User: The target is the major tail protein from Enterobacterales: MAYNIPNGSRVHIASKYGDEVKFSAASNAEEVVLTVEAAAGISKGDIVHVSSGWKKASGAYRVKAVTEKSITLEGLDTTDKNTFPAGGGAGSLKKVLSWEVMPQVMTISTEGGEQQTQEVQFLEDEQAETIDTYKNGVVQVYTFAHDAKQSIRKLLMKLDDSKQITAIRFYNKRAAEDRYYTASVSFQRVTNTAMNEVENVTACLSLKSDMQIYTNAE

The starting minibinder is: SDEAQIRYLQQFERKVIQELRQENAGDPAQFRRVKRHVIRQFGQALRQLRAEVRRRQAQQQHRHQ

Predicted complex (target, then binder):
Amino acid sequence: MAYNIPNGSRVHIASKYGDEVKFSAASNAEEVVLTVEAAAGISKGDIVHVSSGWKKASGAYRVKAVTEKSITLEGLDTTDKNTFPAGGGAGSLKKVLSWEVMPQVMTISTEGGEQQTQEVQFLEDEQAETIDTYKNGVVQVYTFAHDAKQSIRKLLMKLDDSKQITAIRFYNKRAAEDRYYTASVSFQRVTNTAMNEVENVTACLSLKSDMQIYTNAE
Amino acid sequence: SDEAQIRYLQQFERKVIQELRQENAGDPAQFRRVKRHVIRQFGQALRQLRAEVRRRQAQQQHRHQ
Repeated sequence: MAYNIPNGSRVHIASKYGDEVKFSAASNAEEVVLTVEAAAGISKGDIVHVSSGWKKASGAYRVKAVTEKSITLEGLDTTDKNTFPAGGGAGSLKKVLSWEVMPQVMTISTEGGEQQTQEVQFLEDEQAETIDTYKNGVVQVYTFAHDAKQSIRKLLMKLDDSKQITAIRFYNKRAAEDRYYTASVSFQRVTNTAMNEVENVTACLSLKSDMQIYTNAE
Repeated sequence: SDEAQIRYLQQFERKVIQELRQENAGDPAQFRRVKRHVIRQFGQALRQLRAEVRRRQAQQQHRHQ
């Protein structure tokens, strides 16, 4: 029996970004305000991948508000000047334009539905354990069939080659929450000969930011 | 094969550790934290894979009896 879980509790990897937007300053505030020359192309609700002079502020955030020359990031509190020294927050950001869904852990199909349900719950429990900061060195490991999806495989190979830090979205269906963070990607590369010998490949995400948790209140 | 799947996962773990060593060369404490989590996650994955291999082998022997 095949058990299909809707796109609830799934991991997404940013697949396309908009143009880089530089910000000349970041405020010390309960919700940081970034000073930009022009905020064109950025809207409330967008997800942005932020690289700040404040390492702790670098990550993925939802845009709370935009003016012509400012962008406010939801939930990033920069009031602690020991962590966020005044004048040190300048950097750049880019809007996530599209996402690719990471395949769920490939179940070893012996019983189907029961196995699939157990793995979804396991992933949710693992994500709860990984809401600690990136300073804890958290990694996430995903195993899936090597032919599962053409575009996700190409994206993982590209990210593995470049070692670009990329934005990650996890939708926690149980809590109705979106969680955003950044990670570097390692992807298992197998030769053509080895691909005849293996059924699954593995990706490892090494977290590079704190996790931002947003509820989807309408 | 099952043995190949285990071998390639172990090779991948070594690749990941080498990459993270380079990424964290200026921060040895961070590298140690990341490496600990890699070893833990890959150890769990390898134990699960080895248990599955044993189950498949037992099932194959049962069918031939």

All structures here, and all verdicts on whether a substitution helps, harms or preserves binding, are computed rather than measured.

What does p.Lys15His do to the binder?

Advisor: The mutant ranks worse. In the parent, Lys15 on helix 1 forms a salt bridge with target Asp160 and a hydrogen bond to the target's Phe187 backbone. Histidine, shorter and mostly uncharged, keeps neither, and the binder shifts.

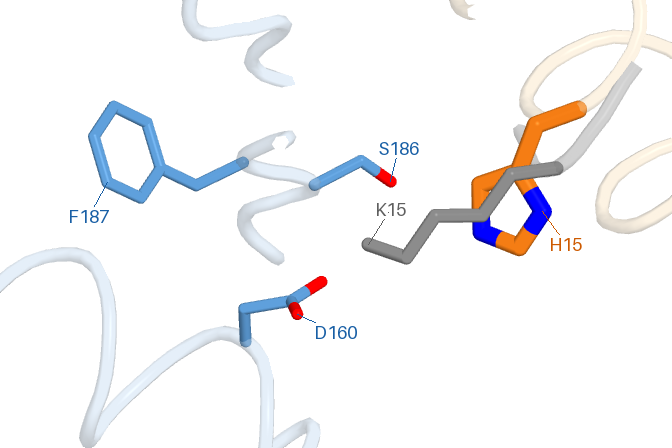
Binder p.Lys15His near target Asp160 and Phe187, with the old side chain gray, the new one orange and target residues blue. Only one of the repeated predictions is pictured each time, with dashes for its possible hydrogen bonds; only those that persist from model to model count as bonds in the text.

User: What about p.Tyr8Thr, also on helix 1?

Advisor: Predicted affinity falls. Tyrosine rests against target Ala194 and Val198, whereas the smaller threonine meets target Gln188. The binder moves, and its Ser1 and Gln5 lose hydrogen bonds to the target backbone, suggesting that a long side chain helps hold this end in place.

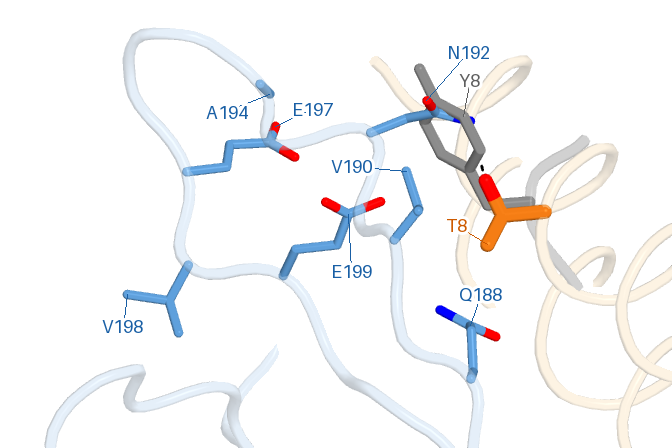
Binder p.Tyr8Thr near target Gln188, Ala194 and Val198.

User: How does p.Phe12Tyr fare?

Advisor: It is less likely to bind, by the model. Phe12 on helix 1 lies across target Ser186 to Gln188 and Thr202 to Cys204. Tyrosine adds hydrogen bonds to the backbone there, but loses contact with target Ala203 as the binder shifts. Accommodating the hydroxyl probably costs more than those bonds repay.

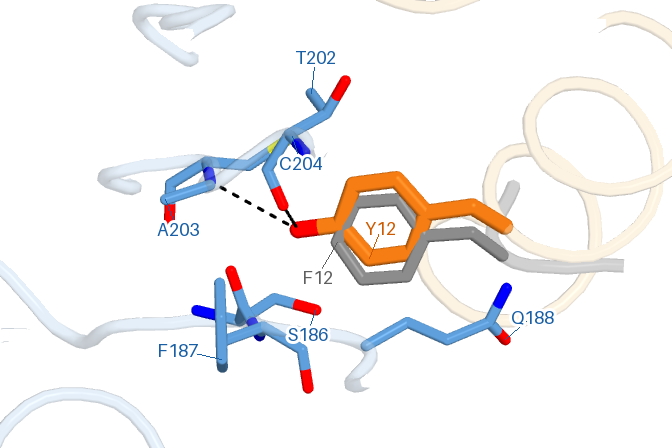
Binder p.Phe12Tyr among target Ser186, Thr202, Ala203 and Cys204.

User: And p.Glu23His?

Advisor: This mutant ranks far worse. Glu23 on helix 1 forms a salt bridge with target Lys208, and histidine removes the negative charge. That may explain the drop, but the mutant cannot be placed reliably, so its contacts are unknown.

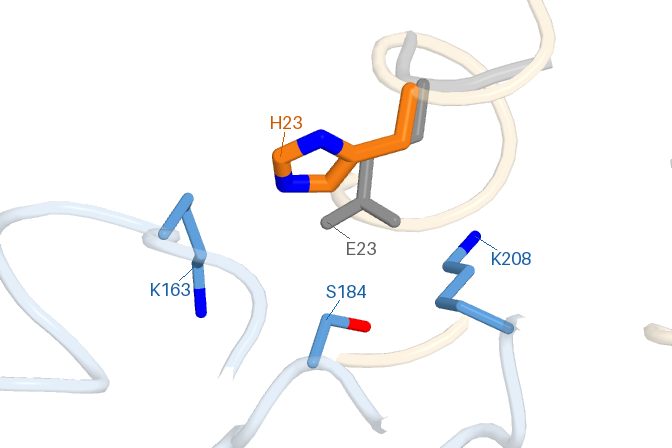
Binder p.Glu23His, overlaid on the parent's pose, near target Lys163, Ser184 and Lys208.

User: What happens with p.Leu9Asn?

Advisor: Predicted affinity is about the same. Leu9 on helix 1 touches target Thr202, while asparagine finds no lasting partner. As the pose adjusts, binder Ser1 and Tyr8 gain hydrogen bonds to target Glu197 and Gln188, respectively, which may compensate.

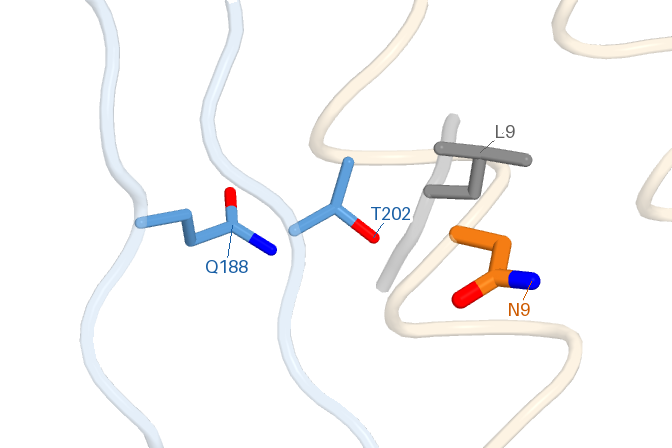
Binder p.Leu9Asn beside target Gln188 and Thr202.

User: And p.Leu9Phe at the same position?

Advisor: It also ranks level with the parent. The ring takes over leucine's contact with target Thr202, while binder Gln41 loses touch with target Val141. Extra bulk brings no evident benefit, and leucine stays.

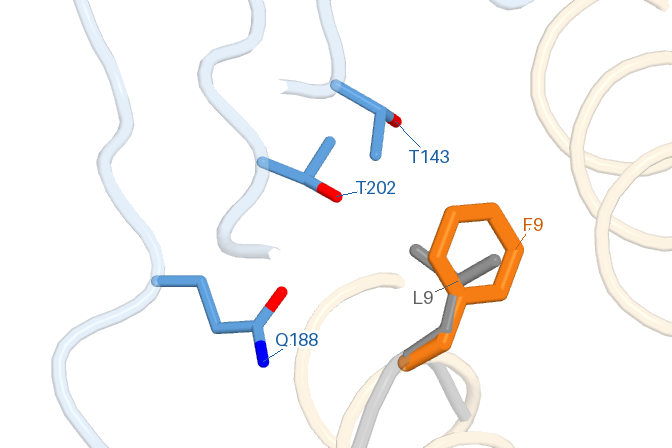
Binder p.Leu9Phe near target Thr143, Gln188 and Thr202.

User: What does p.Arg56Ile do on helix 2?

Advisor: The ranking hardly moves. Arginine only grazes target Glu199, and isoleucine makes no consistent contact. The binder resettles, its Tyr8 gaining target Gln188 and Val201 as partners while its Lys15 loses the hydrogen bond to target Phe187.

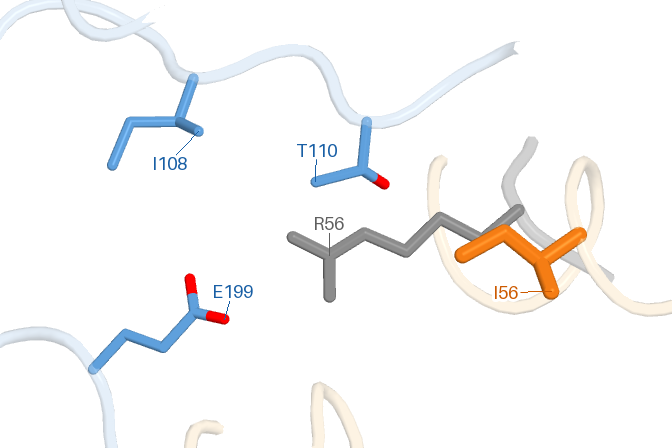
Binder p.Arg56Ile near target Ile108, Thr110 and Glu199.

User: How about p.Gln30Glu?

Advisor: The mutant is about as likely to bind, by the model. Gln30 on helix 2 brushes target Lys135 and Gly137, and glutamate brushes only the glycine. The new charge forms no salt bridge with the lysine.

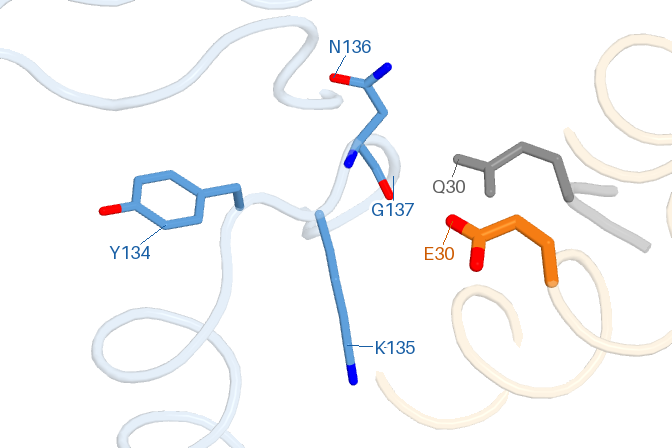
Binder p.Gln30Glu beside target Tyr134 to Gly137.

User: What is the effect of p.Phe12Ile?

Advisor: Predicted affinity falls sharply. No dependable pose emerges, so the new contacts cannot be read. Isoleucine is hydrophobic but smaller and branched, and probably cannot cover the surface around target Phe187 and Ala203. Taken with the tyrosine mutant, this suggests a need for a flat ring without a polar tip.

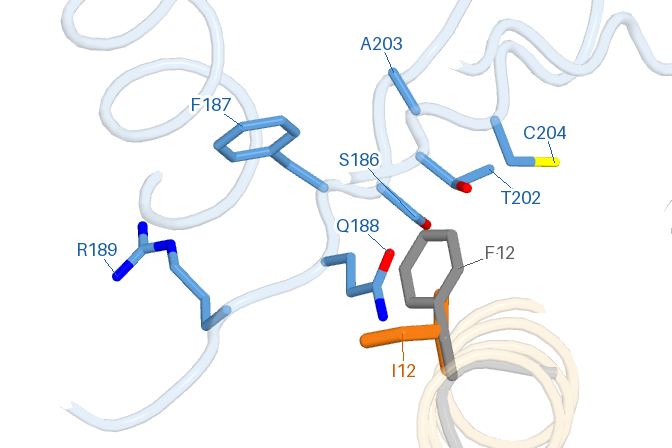
Binder p.Phe12Ile, overlaid on the parent's pose, near target Ser186 to Arg189 and Thr202 to Cys204.

User: And p.Leu20Ser?

Advisor: Predicted binding is essentially unchanged. Leu20 on helix 1 only just reaches target Ser206, so little seems to be lost when the shorter serine makes no regular contact.

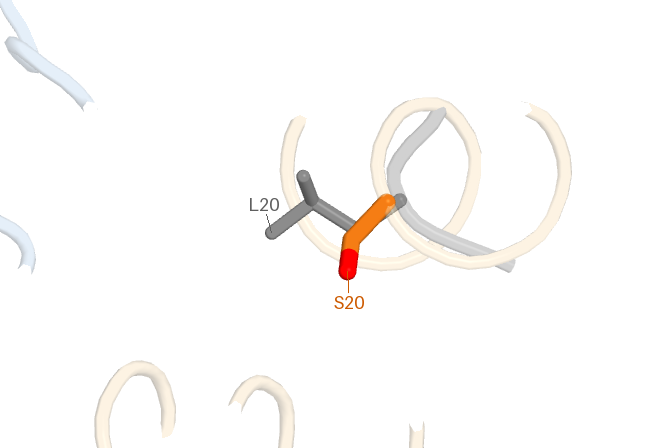
Binder p.Leu20Ser, with the parent overlaid on the new pose and no target residue close enough to draw.

User: What comes of p.Tyr8Arg?

Advisor: It ranks better and becomes the parent. Tyrosine's packing against target Ala194 and Val198 gives way to a salt bridge with target Glu199 and a backbone hydrogen bond to target Gln188. The binder shifts and sheds some other hydrogen bonds. Unlike threonine, arginine has both length and positive charge, which plausibly suit this acidic stretch.

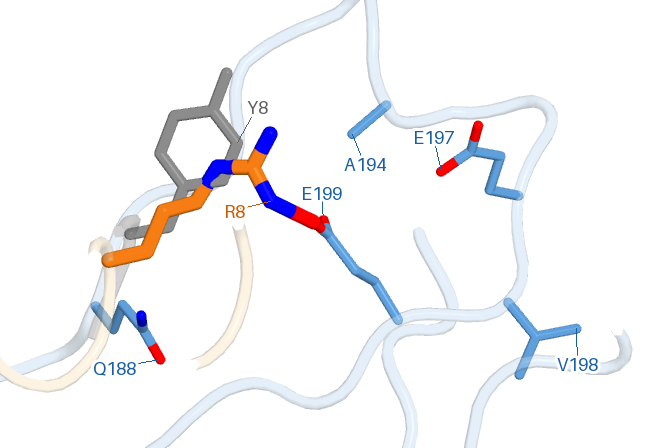
Binder p.Tyr8Arg near target Gln188, Glu197 and Glu199.

User: With Arg8 in place, what does p.Leu20His do?

Advisor: It is predicted to stabilize the complex and is carried forward. Histidine hydrogen-bonds to target Ser206, which leucine merely skims. It seems to combine polarity with a reach that serine lacks. The gain comes despite a shift that costs binder Ser1 and Gln30 some contacts.

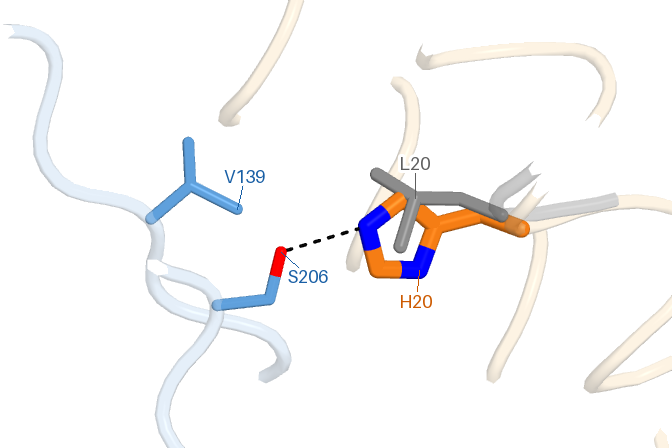
Binder p.Leu20His beside target Val139 and Ser206.

User: How does p.Gln41Arg compare with that parent?

Advisor: Predicted affinity rises, making this mutant the new parent. On helix 2, arginine keeps glutamine's packing against target Val139 and Val141, and adds a salt bridge to target Asp125 and a hydrogen bond to the Val139 backbone. Its hydrocarbon stem and charged tip both appear useful, although binder Arg8 loses its bridge to target Glu199.

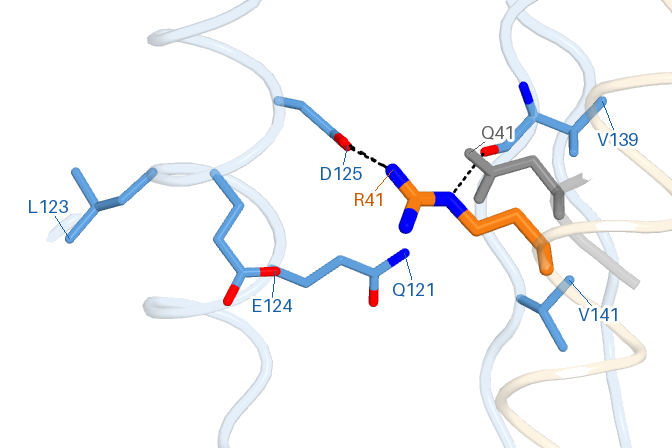
Binder p.Gln41Arg near target Asp125, Val139 and Val141.

User: What about p.Arg33Phe?

Advisor: The substitution is predicted to destabilize the complex. Arg33 on helix 2 hydrogen-bonds to the target's Lys135 backbone and leans on its Asn136. Phenylalanine cannot make that side-chain bond and lies against target Gly137 instead. Binder His37 also loses its hold on target Asn136 to Val138, and a new bridge from binder Arg41 to target Glu129 apparently fails to compensate.

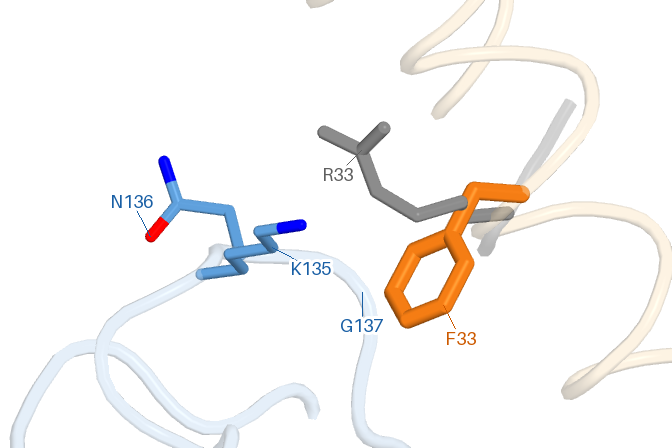
Binder p.Arg33Phe beside target Lys135, Asn136 and Gly137.

User: And p.His37Gln?

Advisor: It ranks about even with the parent. Histidine hydrogen-bonds to the target's Asn136 backbone and contacts its Gly137 and Val138. Glutamine sits against target Gly137 and Val139 without that bond, but binder Gln30 picks up target Tyr134 and Lys135, perhaps offsetting the loss. Histidine stays.

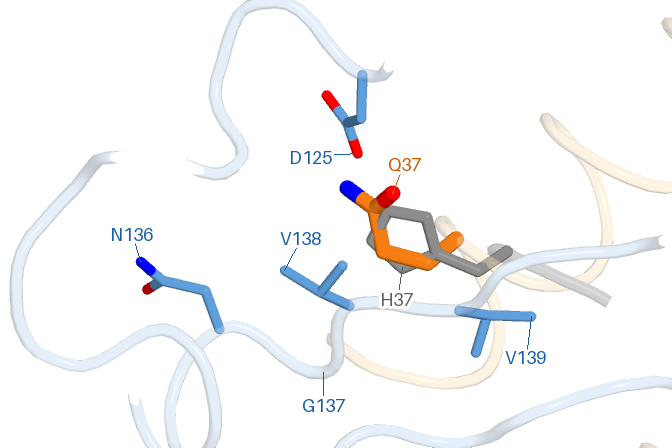
Binder p.His37Gln near target Asp125 and Asn136 to Val139.

User: What does p.His37Val do there?

Advisor: By the model, this mutant is less likely to bind. Valine touches target Val138 and Val139 but loses the bond to target Asn136, and binder Arg33 lets go of target Lys135 and Asn136. Since glutamine is tolerated, a longer polar side chain seems preferable here.

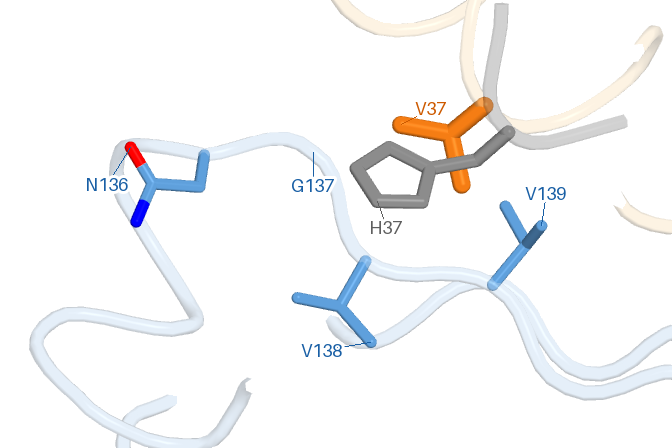
Binder p.His37Val beside target Asn136 to Val139.

User: How does p.Glu19Gly fare?

Advisor: Predicted affinity holds roughly steady. Glycine gives up this helix 1 glutamate's salt bridge to target Lys163 and hydrogen bond to target Ser186, and binder Lys15 loses its bridge to target Asp160. Removing repulsion between the glutamate and Asp160 may help, but the contacts do not fully explain the tie.

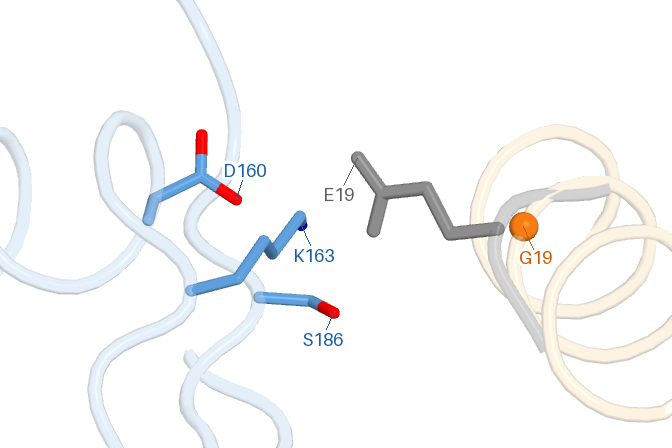
Binder p.Glu19Gly near target Asp160, Lys163 and Ser186.

User: And p.Arg55Val?

Advisor: The ranking is much the same. Arg55 on helix 2 has no settled partner, and valine's new hydrophobic contact with target Ile108 brings no clear advantage. The parent is retained.

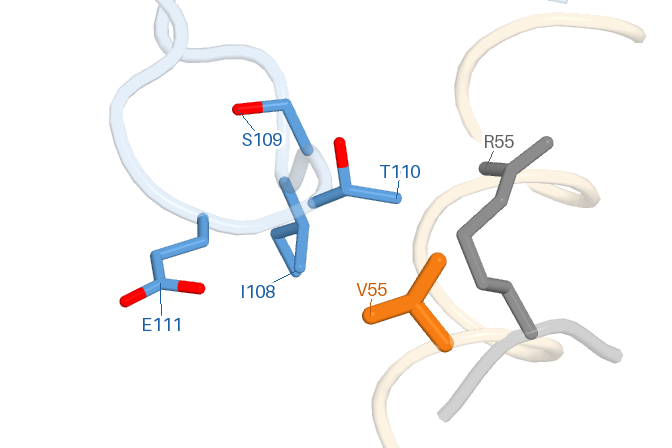
Binder p.Arg55Val beside target Ile108 to Glu111.

User: Which design is best overall?

Advisor: The one carrying p.Tyr8Arg, p.Leu20His and p.Gln41Arg, which ranks far better than the start: SDEAQIRRLQQFERKVIQEHRQENAGDPAQFRRVKRHVIRRFGQALRQLRAEVRRRQAQQQHRHQ

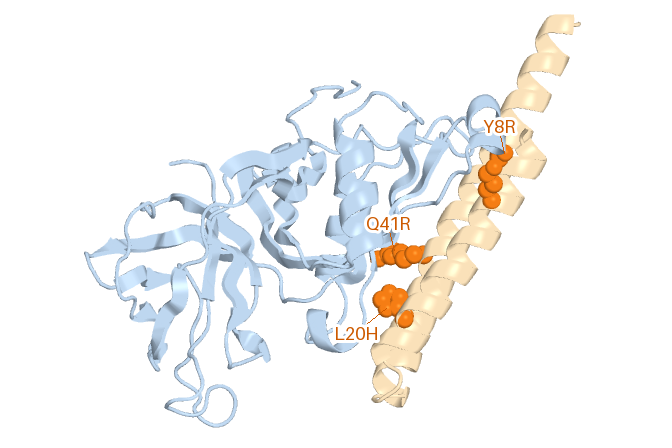
The whole final complex, with the target pale blue, the binder pale orange and side chains that differ from the start as orange spheres.

User: What does this target want from a binder?

Advisor: On binder helix 1, the predictions favor phenylalanine at position 12, spread over the target strands around Phe187 and Ala203. They also favor complementary charges along that helix: Lys15 for target Asp160, Glu23 for target Lys208, and Arg8 for the acidic stretch, where it pairs with target Glu197 in the final model. Position 20 does best with histidine, polar and long enough to reach target Ser206.

On binder helix 2, they favor Arg33 and His37 bonding to the target backbone, with glutamine tolerated at 37, and Arg41 linking target Val139 and Val141 with Asp125. Binder Val16, Val34, Val38 and Phe42 add modelled hydrophobic contacts, though no mutant tests them.

The predictions argue against tyrosine or isoleucine at binder position 12, histidine at 15 or 23, threonine at 8, phenylalanine at 33 and valine at 37. The substitutions tried at positions 9, 19, 30, 55 and 56 make little predicted difference.